A nanobody against ClpS, one side chain at a time

A methionine on one of the target's helices sat at the centre of this binding site, within reach of all three loops of the nanobody. The target was ClpS, the ATP-dependent Clp protease adapter protein, from Candidatus Pelagibacteraceae. Every structure and every verdict on binding here came from computation, and none was checked by experiment.

The target sequence: MKKKLDIIEKIKDQKKNKKPTLYKIIILNDDFTTMEFVVKILIMFLNKSKRQAVSLMTKVHNEGSAVCGLYAMDIAITIQKKIHNYSRINLQPLKCIIK

The starting nanobody, 124 residues long: EVQLLESGGGEVQPGGSLRLSCAASGFFLSYGAMSWYRQAPGKQREWVSTIGFRGGTEYAESVKGRFTISRDNAKNTLYLQMSSLRAEDTAVYYCARNGKMRAYVKDESDYDVWGQGTLVTVKP

Folding the sequences together gives this model.
């Protein structure tokens, strides 16, 4: 039942917007995730160059969070889930949100 | 895999100088804070100096003005330039990495990668 409702909502979103509405993926800082892991996540899942990833990681470190990409909602949800799953497997509490 | 390897230790006369190196492999030194610690025989390991993620440096009061920490990101190497050495500086010197996003402290427990150490002996 939850899977069917999720699919229906994705179809409604696509039909409502002829141009996709873009949502922000925002990486949040924490006290335990390593800088190296944040850079890795940005490269692996958010298509950043090494230079872009270091710049964004630095912003997360200095400002508490950073907008790290703009995506359609279905893509943003998929990326968020991949990031969180990969982070948990690697024992990193990294969190990203969609706005 | 992930390793820190110290070198440059040796014997020196009081007032002399040494430069310690700490080569990193398997990770980049620029991602985090790097520190030097030392342990004299029979004593607790003590903090010596830190270079932060943004390059700021801090020193233990006992070495301030005599030791300089630096980092060469292109060579992935940490340095400790020691001058005006004293007998009480005799110790095994360790480099260590704290790579966490918000970790800030001299606390030994925040450091996740440690080298094996290099011995510095200042002769009487």
């Amino acid at each position: 039942m939850k899977k069917k409702l999720d699919i229906i909502e994705k179809i409604k979103d696509q039909k409502k917007n002829k141009k996709p509405t873009l949502y922000k993926i925002i990486i949040l800082n924490d006290d335990f995730t390593t800088m190296e892991f944040v850079v890795k996540i940005l490269i692996m899942f958010l298509n950043k160059s090494k230079r872009q990833a270091v710049s964004l990681m630095t912003k997360v470190h200095n400002e508490g969070s950073a907008v790290c990409g703009l995506y359609a909602m279905d893509i943003a949800i998929t990326i968020q889930k991949k990031i969180h799953n990969y982070s948990r497997i690697n024992l990193q509490p990294l969190k990203c949100i969609i706005k | 895999e992930v390793q820190l390897l110290e070198s440059g230790g040796g014997e020196v006369q009081p007032g002399g100088s040494l430069r310690l190196s700490c080569a990193a492999s398997g990770f980049f030194l620029s991602y985090g804070a790097m520190s030097w610690y030392r342990q004299a025989p029979g004593k607790q390991r003590e903090w010596v100096s830190t270079i932060g993620f943004r390059g700021g440096t801090e020193y233990a009061e006992s070495v301030k003005g005599r030791f300089t920490i630096s980092r060469d990101n292109a060579k992935n190497t940490l340095y400790l330039q020691m001058s005006s050495l004293r007998a009480e500086d005799t110790a095994v010197y360790y480099c260590a990495r704290n790579g966490k996003m918000r970790a800030y402290v001299k606390d030994e427990s925040d450091y996740d990668v440690w080298g094996q150490g290099t011995l510095v002996t200042v002769k009487p």

Numbering ran sequentially along each chain, with no antibody scheme. In the starting model, the binder's CDR1 laid Y31 against a target helix, while CDR2 set F53 on that central methionine, target M35. CDR3 nestled M101 among the target's hydrophobic side chains and reached its acidic residues with R97 and R102. Each candidate was made from the running best and compared with it.

1. G99W, in CDR3, made the modelled interaction far weaker. The binder's glycine had formed a backbone-to-backbone hydrogen bond with target M35, and with tryptophan there the nanobody could not be placed reliably. Such a bond draws two main chains close together, which probably left little room for an indole ring.

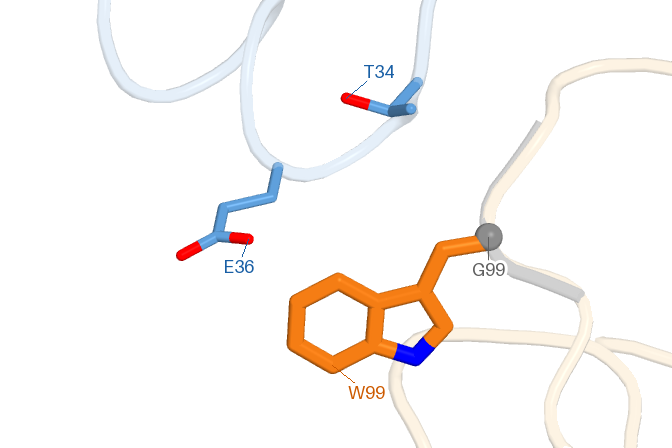
G99W beside target T34 and E36, with the old side chain in gray, the new one in orange and target residues in blue. Only one of the repeated predictions is pictured each time, with dashes for its possible hydrogen bonds; the description keeps to bonds found in a majority of the models.

2. F28Y and G32M, made together in CDR1, were predicted to be very harmful. Binder F28 had only grazed target E36, and binder G32 had only grazed target M35, yet the candidate had no dependable binding position. Methionine may have crowded a space that suited glycine, but the pair did not separate that from the effect of the added hydroxyl.

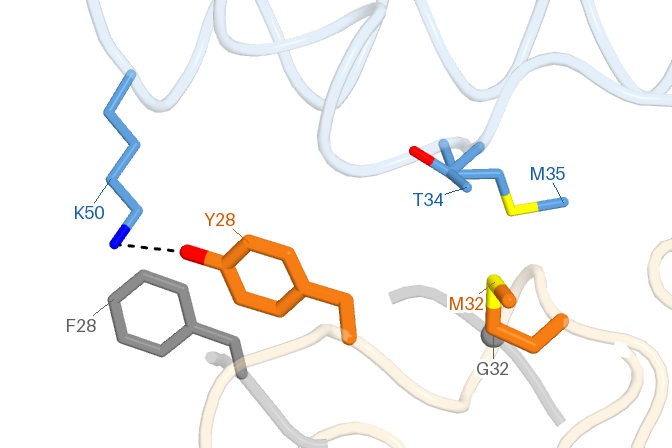
F28Y and G32M, with target T34, M35 and K50.

3. With Y31Q, predicted affinity fell sharply. The tyrosine had rested against target E36 and V54, whereas the glutamine version gave an uncertain complex. Glutamine can form hydrogen bonds but lacks a broad aromatic face, which was plausibly what this stretch of helix needed.

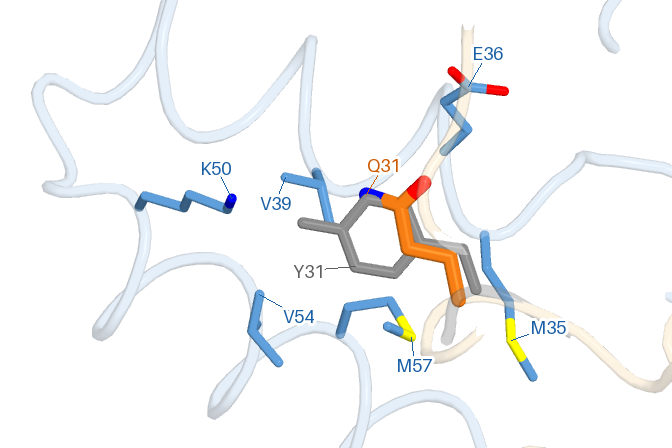
Y31Q laid onto the earlier design's pose, near target E36, V39, K50 and V54.

4. Combining Y31L with R102Y was predicted to be strongly deleterious. Leucine removed the ring that had lain on target E36 and V54. Binder R102 had lain along target N29, D30 and D31 and formed a salt bridge with D31, which a neutral tyrosine could not reproduce. No trustworthy arrangement emerged, and either loss could have been responsible.

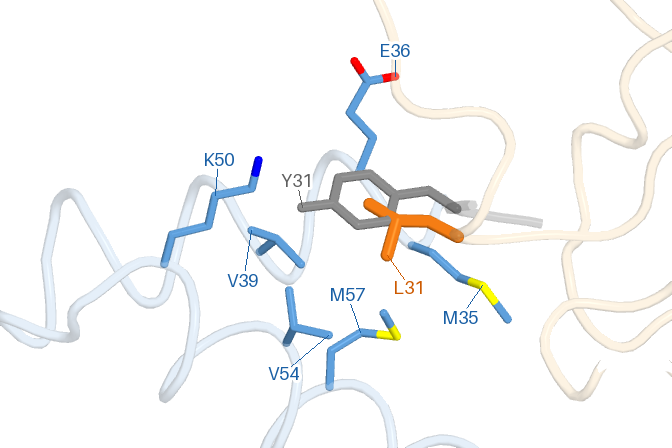
Y31L laid onto the earlier design's pose, near target M35, E36 and V54.

5. F53G, in CDR2, left the modelled interaction much weaker. The phenylalanine had covered target M35, M57 and T58, and without it the binder's placement became doubtful. Methionines make good partners for aromatic rings, and glycine presumably left this largely nonpolar patch bare.

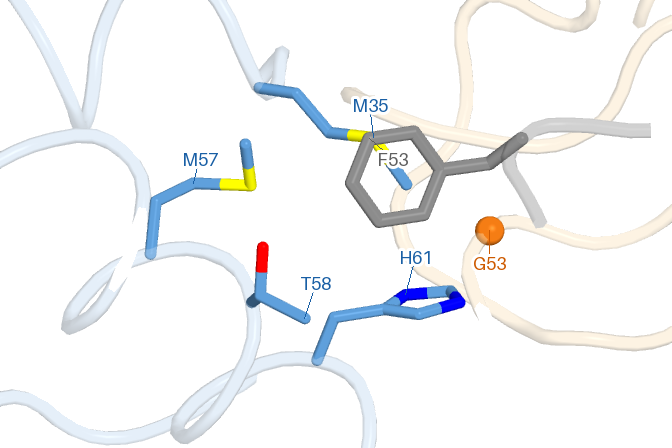
F53G, with target M35, M57, T58 and H61.

6. The CDR3 pair K100N and M101W sent predicted affinity steeply down. Binder K100 had leaned on target F32. Binder M101 had sat in a pocket lined by target M35, V38, M57, V60 and H61, with its backbone hydrogen-bonded to target T33 and H61. The new complex was too uncertain to read. A rigid indole may have fitted that pocket poorly, though the shorter asparagine could also have contributed.

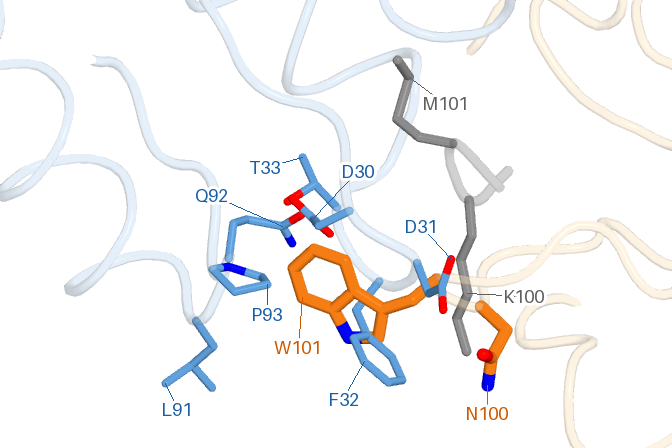
K100N and M101W laid onto the earlier design's pose, near target D30, D31, F32 and T33.

7. D110P was predicted to be harmful, though less severely than the preceding mutations. The binder's aspartate had made no lasting contact with the target, so contacts did not explain why the placement became unreliable. One possibility was that proline disturbed the shape of CDR3 from a distance.

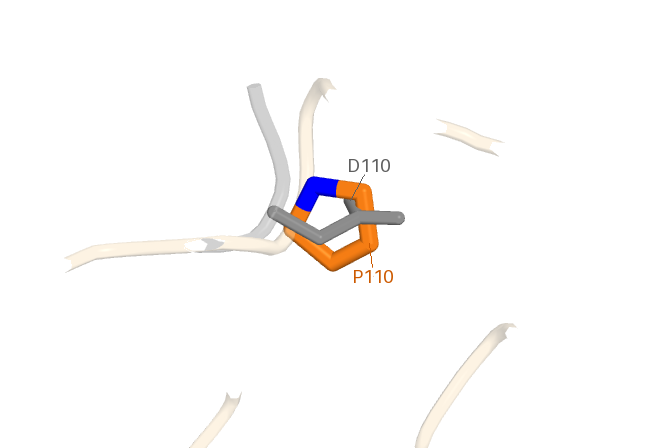
D110P, with no target residue close enough to be drawn.

8. G99V weakened the modelled interaction greatly. Where glycine had bonded to the backbone of target M35, valine yielded no convincing complex. Valine is much smaller than tryptophan, so even a modest side chain, branched next to the main chain, seemed hard to accommodate.

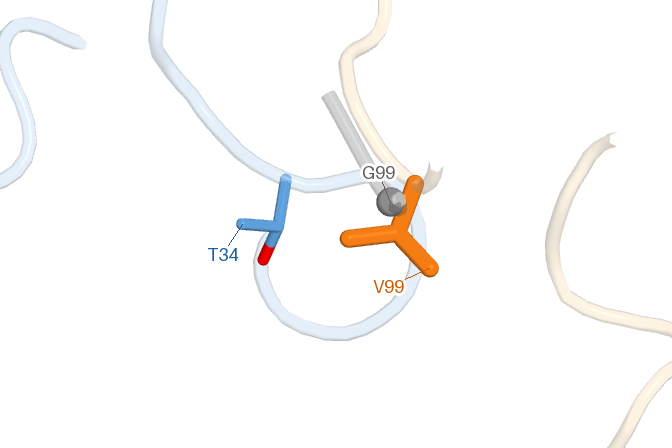
G99V, with target T34.

9. M101W, this time alone, was predicted to be highly deleterious. The methionine had fitted among target M35, V38, M57 and V60, and its replacement left the binder without a credible position. This mutation was therefore damaging enough in the model without K100N. The pocket apparently suited a slender, flexible chain better than a wide ring system.

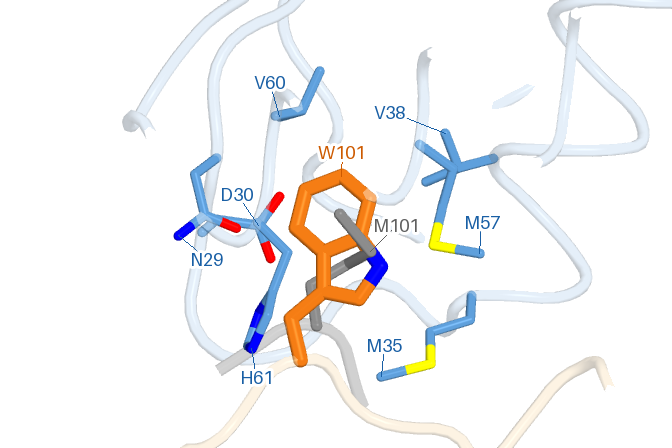
M101W, with target N29, M35, V38, M57, V60 and H61.

10. With G52R, in CDR2, predicted affinity rose. Neither glycine nor arginine kept up a contact with the target, so the gain had no direct explanation. The binder's neighbouring residues did shift: F53 now also touched target H61, and R54, earlier hydrogen-bonded to target N62, lay against target T58. That suggested an effect on the loop's conformation. G52R was carried forward into the running best.

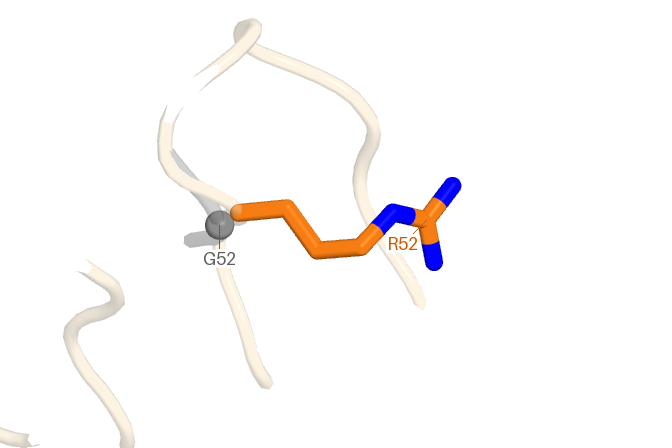
G52R, with no target residue near enough to be shown.

11. Y31W was predicted to be neutral. Tryptophan kept the tyrosine's contacts with target E36 and V54 and extended to target V39 and K50, but the wider reach brought no clear gain. Set beside the glutamine result, this suggested that an aromatic face mattered more than which ring supplied it. The running best retained Y31.

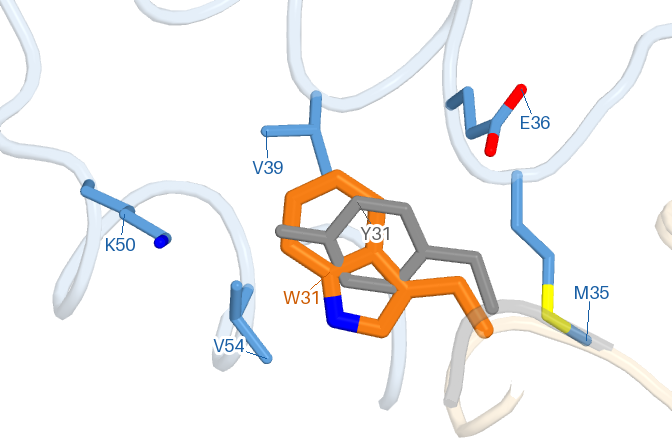
Y31W, with target E36, V39, K50 and V54.

12. F53K and M101K together made the modelled interaction far weaker. Both original side chains had pressed against target M35, M57 and H61, and the double lysine candidate could not be positioned with any certainty. Lysine is slender like methionine, but burying its charge among nonpolar groups is costly. That was a likely cause, although the share of each mutation remained unknown.

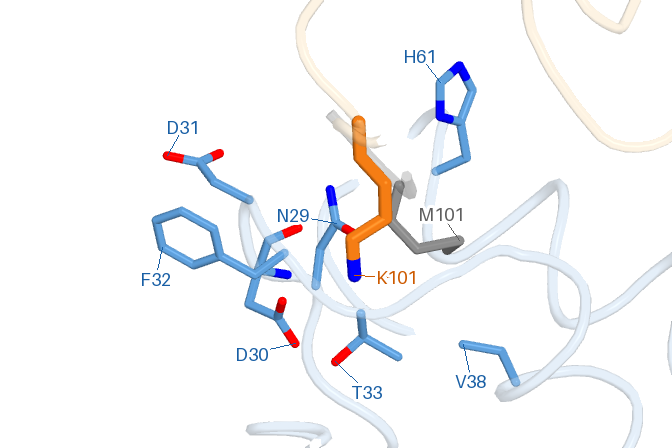
M101K laid onto the earlier design's pose, near target N29, T33, V38 and H61.

13. G32K brought a large fall in predicted affinity. The glycine had just brushed target M35, and with lysine no reliable complex formed in the model. So light a contact may have marked a tight space, where either the length or the charge of lysine could have been a problem.

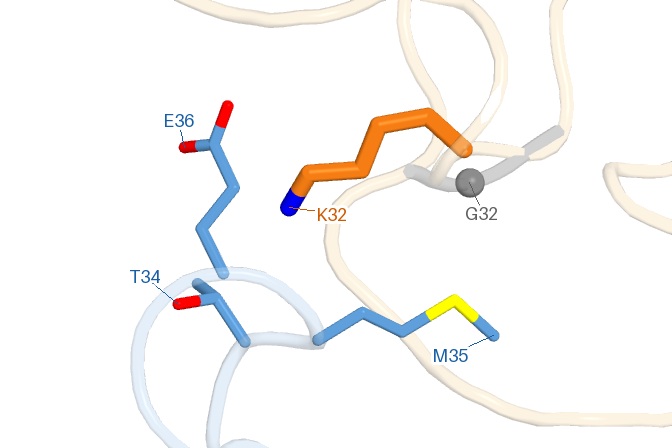
G32K laid onto the earlier design's pose, near target T34, M35 and E36.

14. G32L was also predicted to be very harmful. The glancing contact with target M35 again gave way to an ill-defined placement, now with an uncharged side chain. Lysine and leucine had each fared badly alone, as had methionine in a pair, so lack of room at binder position 32 was the simplest reading.

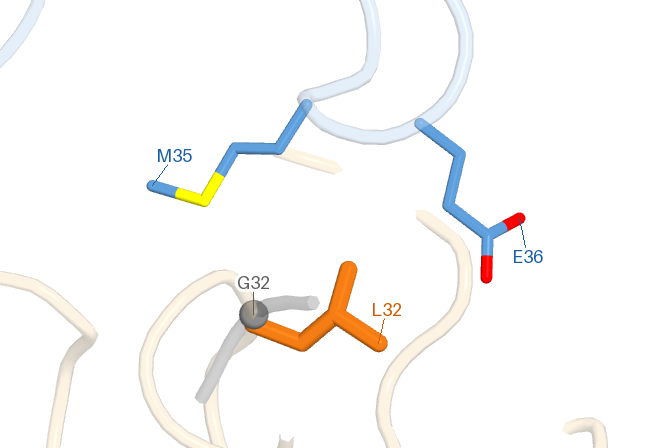
G32L, with target M35 and E36.

15. G99P made the modelled interaction far stronger. Proline preserved the backbone hydrogen bond with target M35 and added packing against target T34. Unlike the side chains of tryptophan and valine, its ring folds back onto the main chain and restricts rotation. It may thus have held CDR3 in a suitable shape while fitting a space the others could not. G99P joined G52R in the running best.

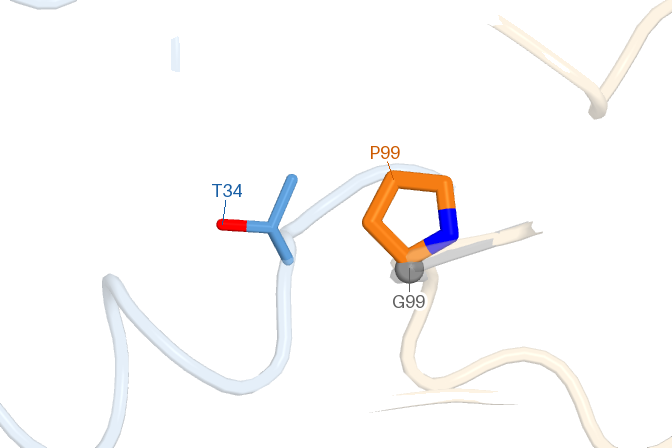
G99P, with target T34.

16. F53H and R54G, as a pair, were predicted to be beneficial. Histidine stayed against target M35 and T58, gave up the phenylalanine's contacts with target M57 and H61, and gained a hydrogen bond to T58. Glycine lost the arginine's contact with that same threonine. A ring with polar nitrogens plausibly suited a methionine lying beside a hydroxyl, and glycine may have eased the loop's turn, but neither mutation was tested alone. Both were carried forward.

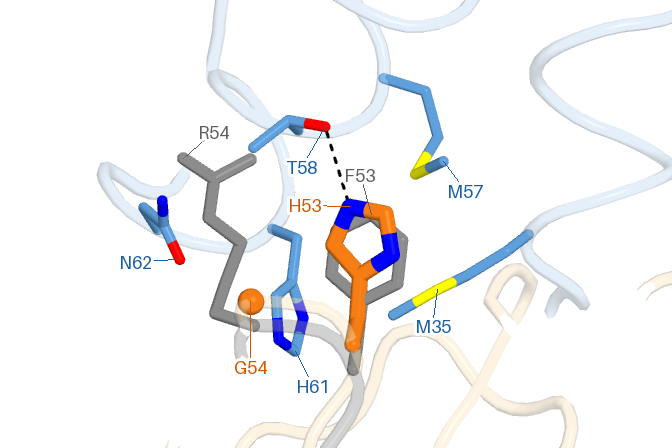
F53H and R54G, with target M35, M57, T58, H61 and N62.

17. After P99L, predicted affinity dropped a long way. Proline had supplied packing on target T34 and the backbone bond to target M35, whereas leucine left the binding mode unresolved. Hydrophobicity alone seemed insufficient, pointing again to proline's compact shape or its restraint of the backbone. The running best kept P99.

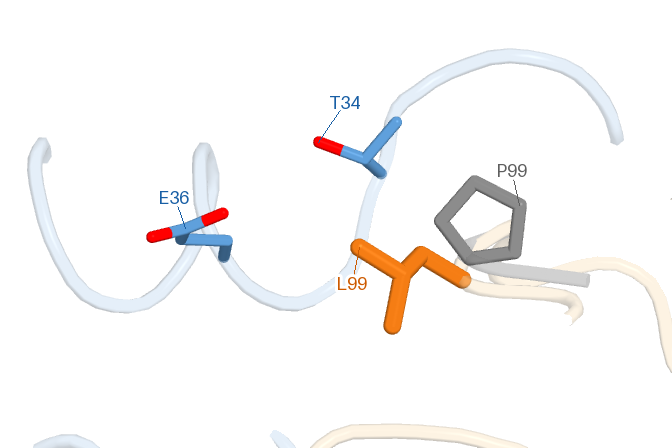
P99L, with target T34 and E36.

The best design overall was candidate 16, which carried G52R, F53H, R54G and G99P. Its modelled interaction was far stronger than that of the starting nanobody, and its interface was predicted with confidence.

Its sequence: EVQLLESGGGEVQPGGSLRLSCAASGFFLSYGAMSWYRQAPGKQREWVSTIRHGGGTEYAESVKGRFTISRDNAKNTLYLQMSSLRAEDTAVYYCARNPKMRAYVKDESDYDVWGQGTLVTVKP

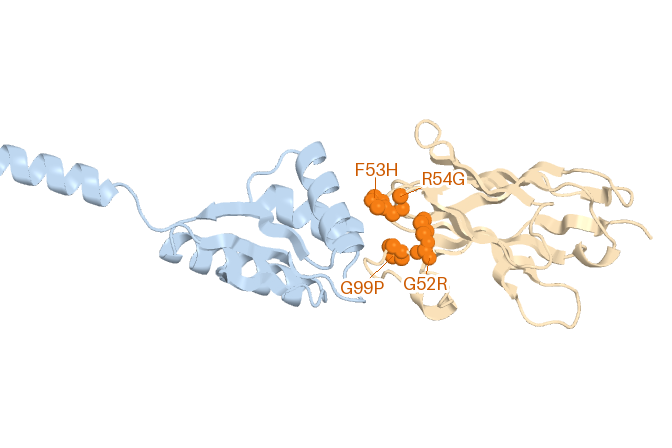
The whole final complex, with the target in pale blue, the binder in pale orange and the side chains that differ from the start as orange spheres.

So what did this target want from a binder? The predictions favored a CDR3 held close by backbone hydrogen bonds, with proline at binder position 99 against target T34 and M35, and a slender, uncharged methionine at 101 in the hydrophobic pocket. Alongside them, binder K100 lay on target F32 and binder R102 paired with target D31, although neither was varied alone.

In the other loops, the predictions favored rings: tyrosine or tryptophan at binder position 31, over target E36 and V54, and a ring at 53, over target M35 and T58. The best version of the latter was histidine, accompanied by glycine at 54. Arginine at 52 was predicted to help without any steady contact of its own.

The predictions went against larger side chains at binder position 32, branched or bulky ones at 99, tryptophan at 101 and proline at 110. They also went against stripping the ring from 31 or 53, and against placing lysines at both 53 and 101, facing the target's methionines.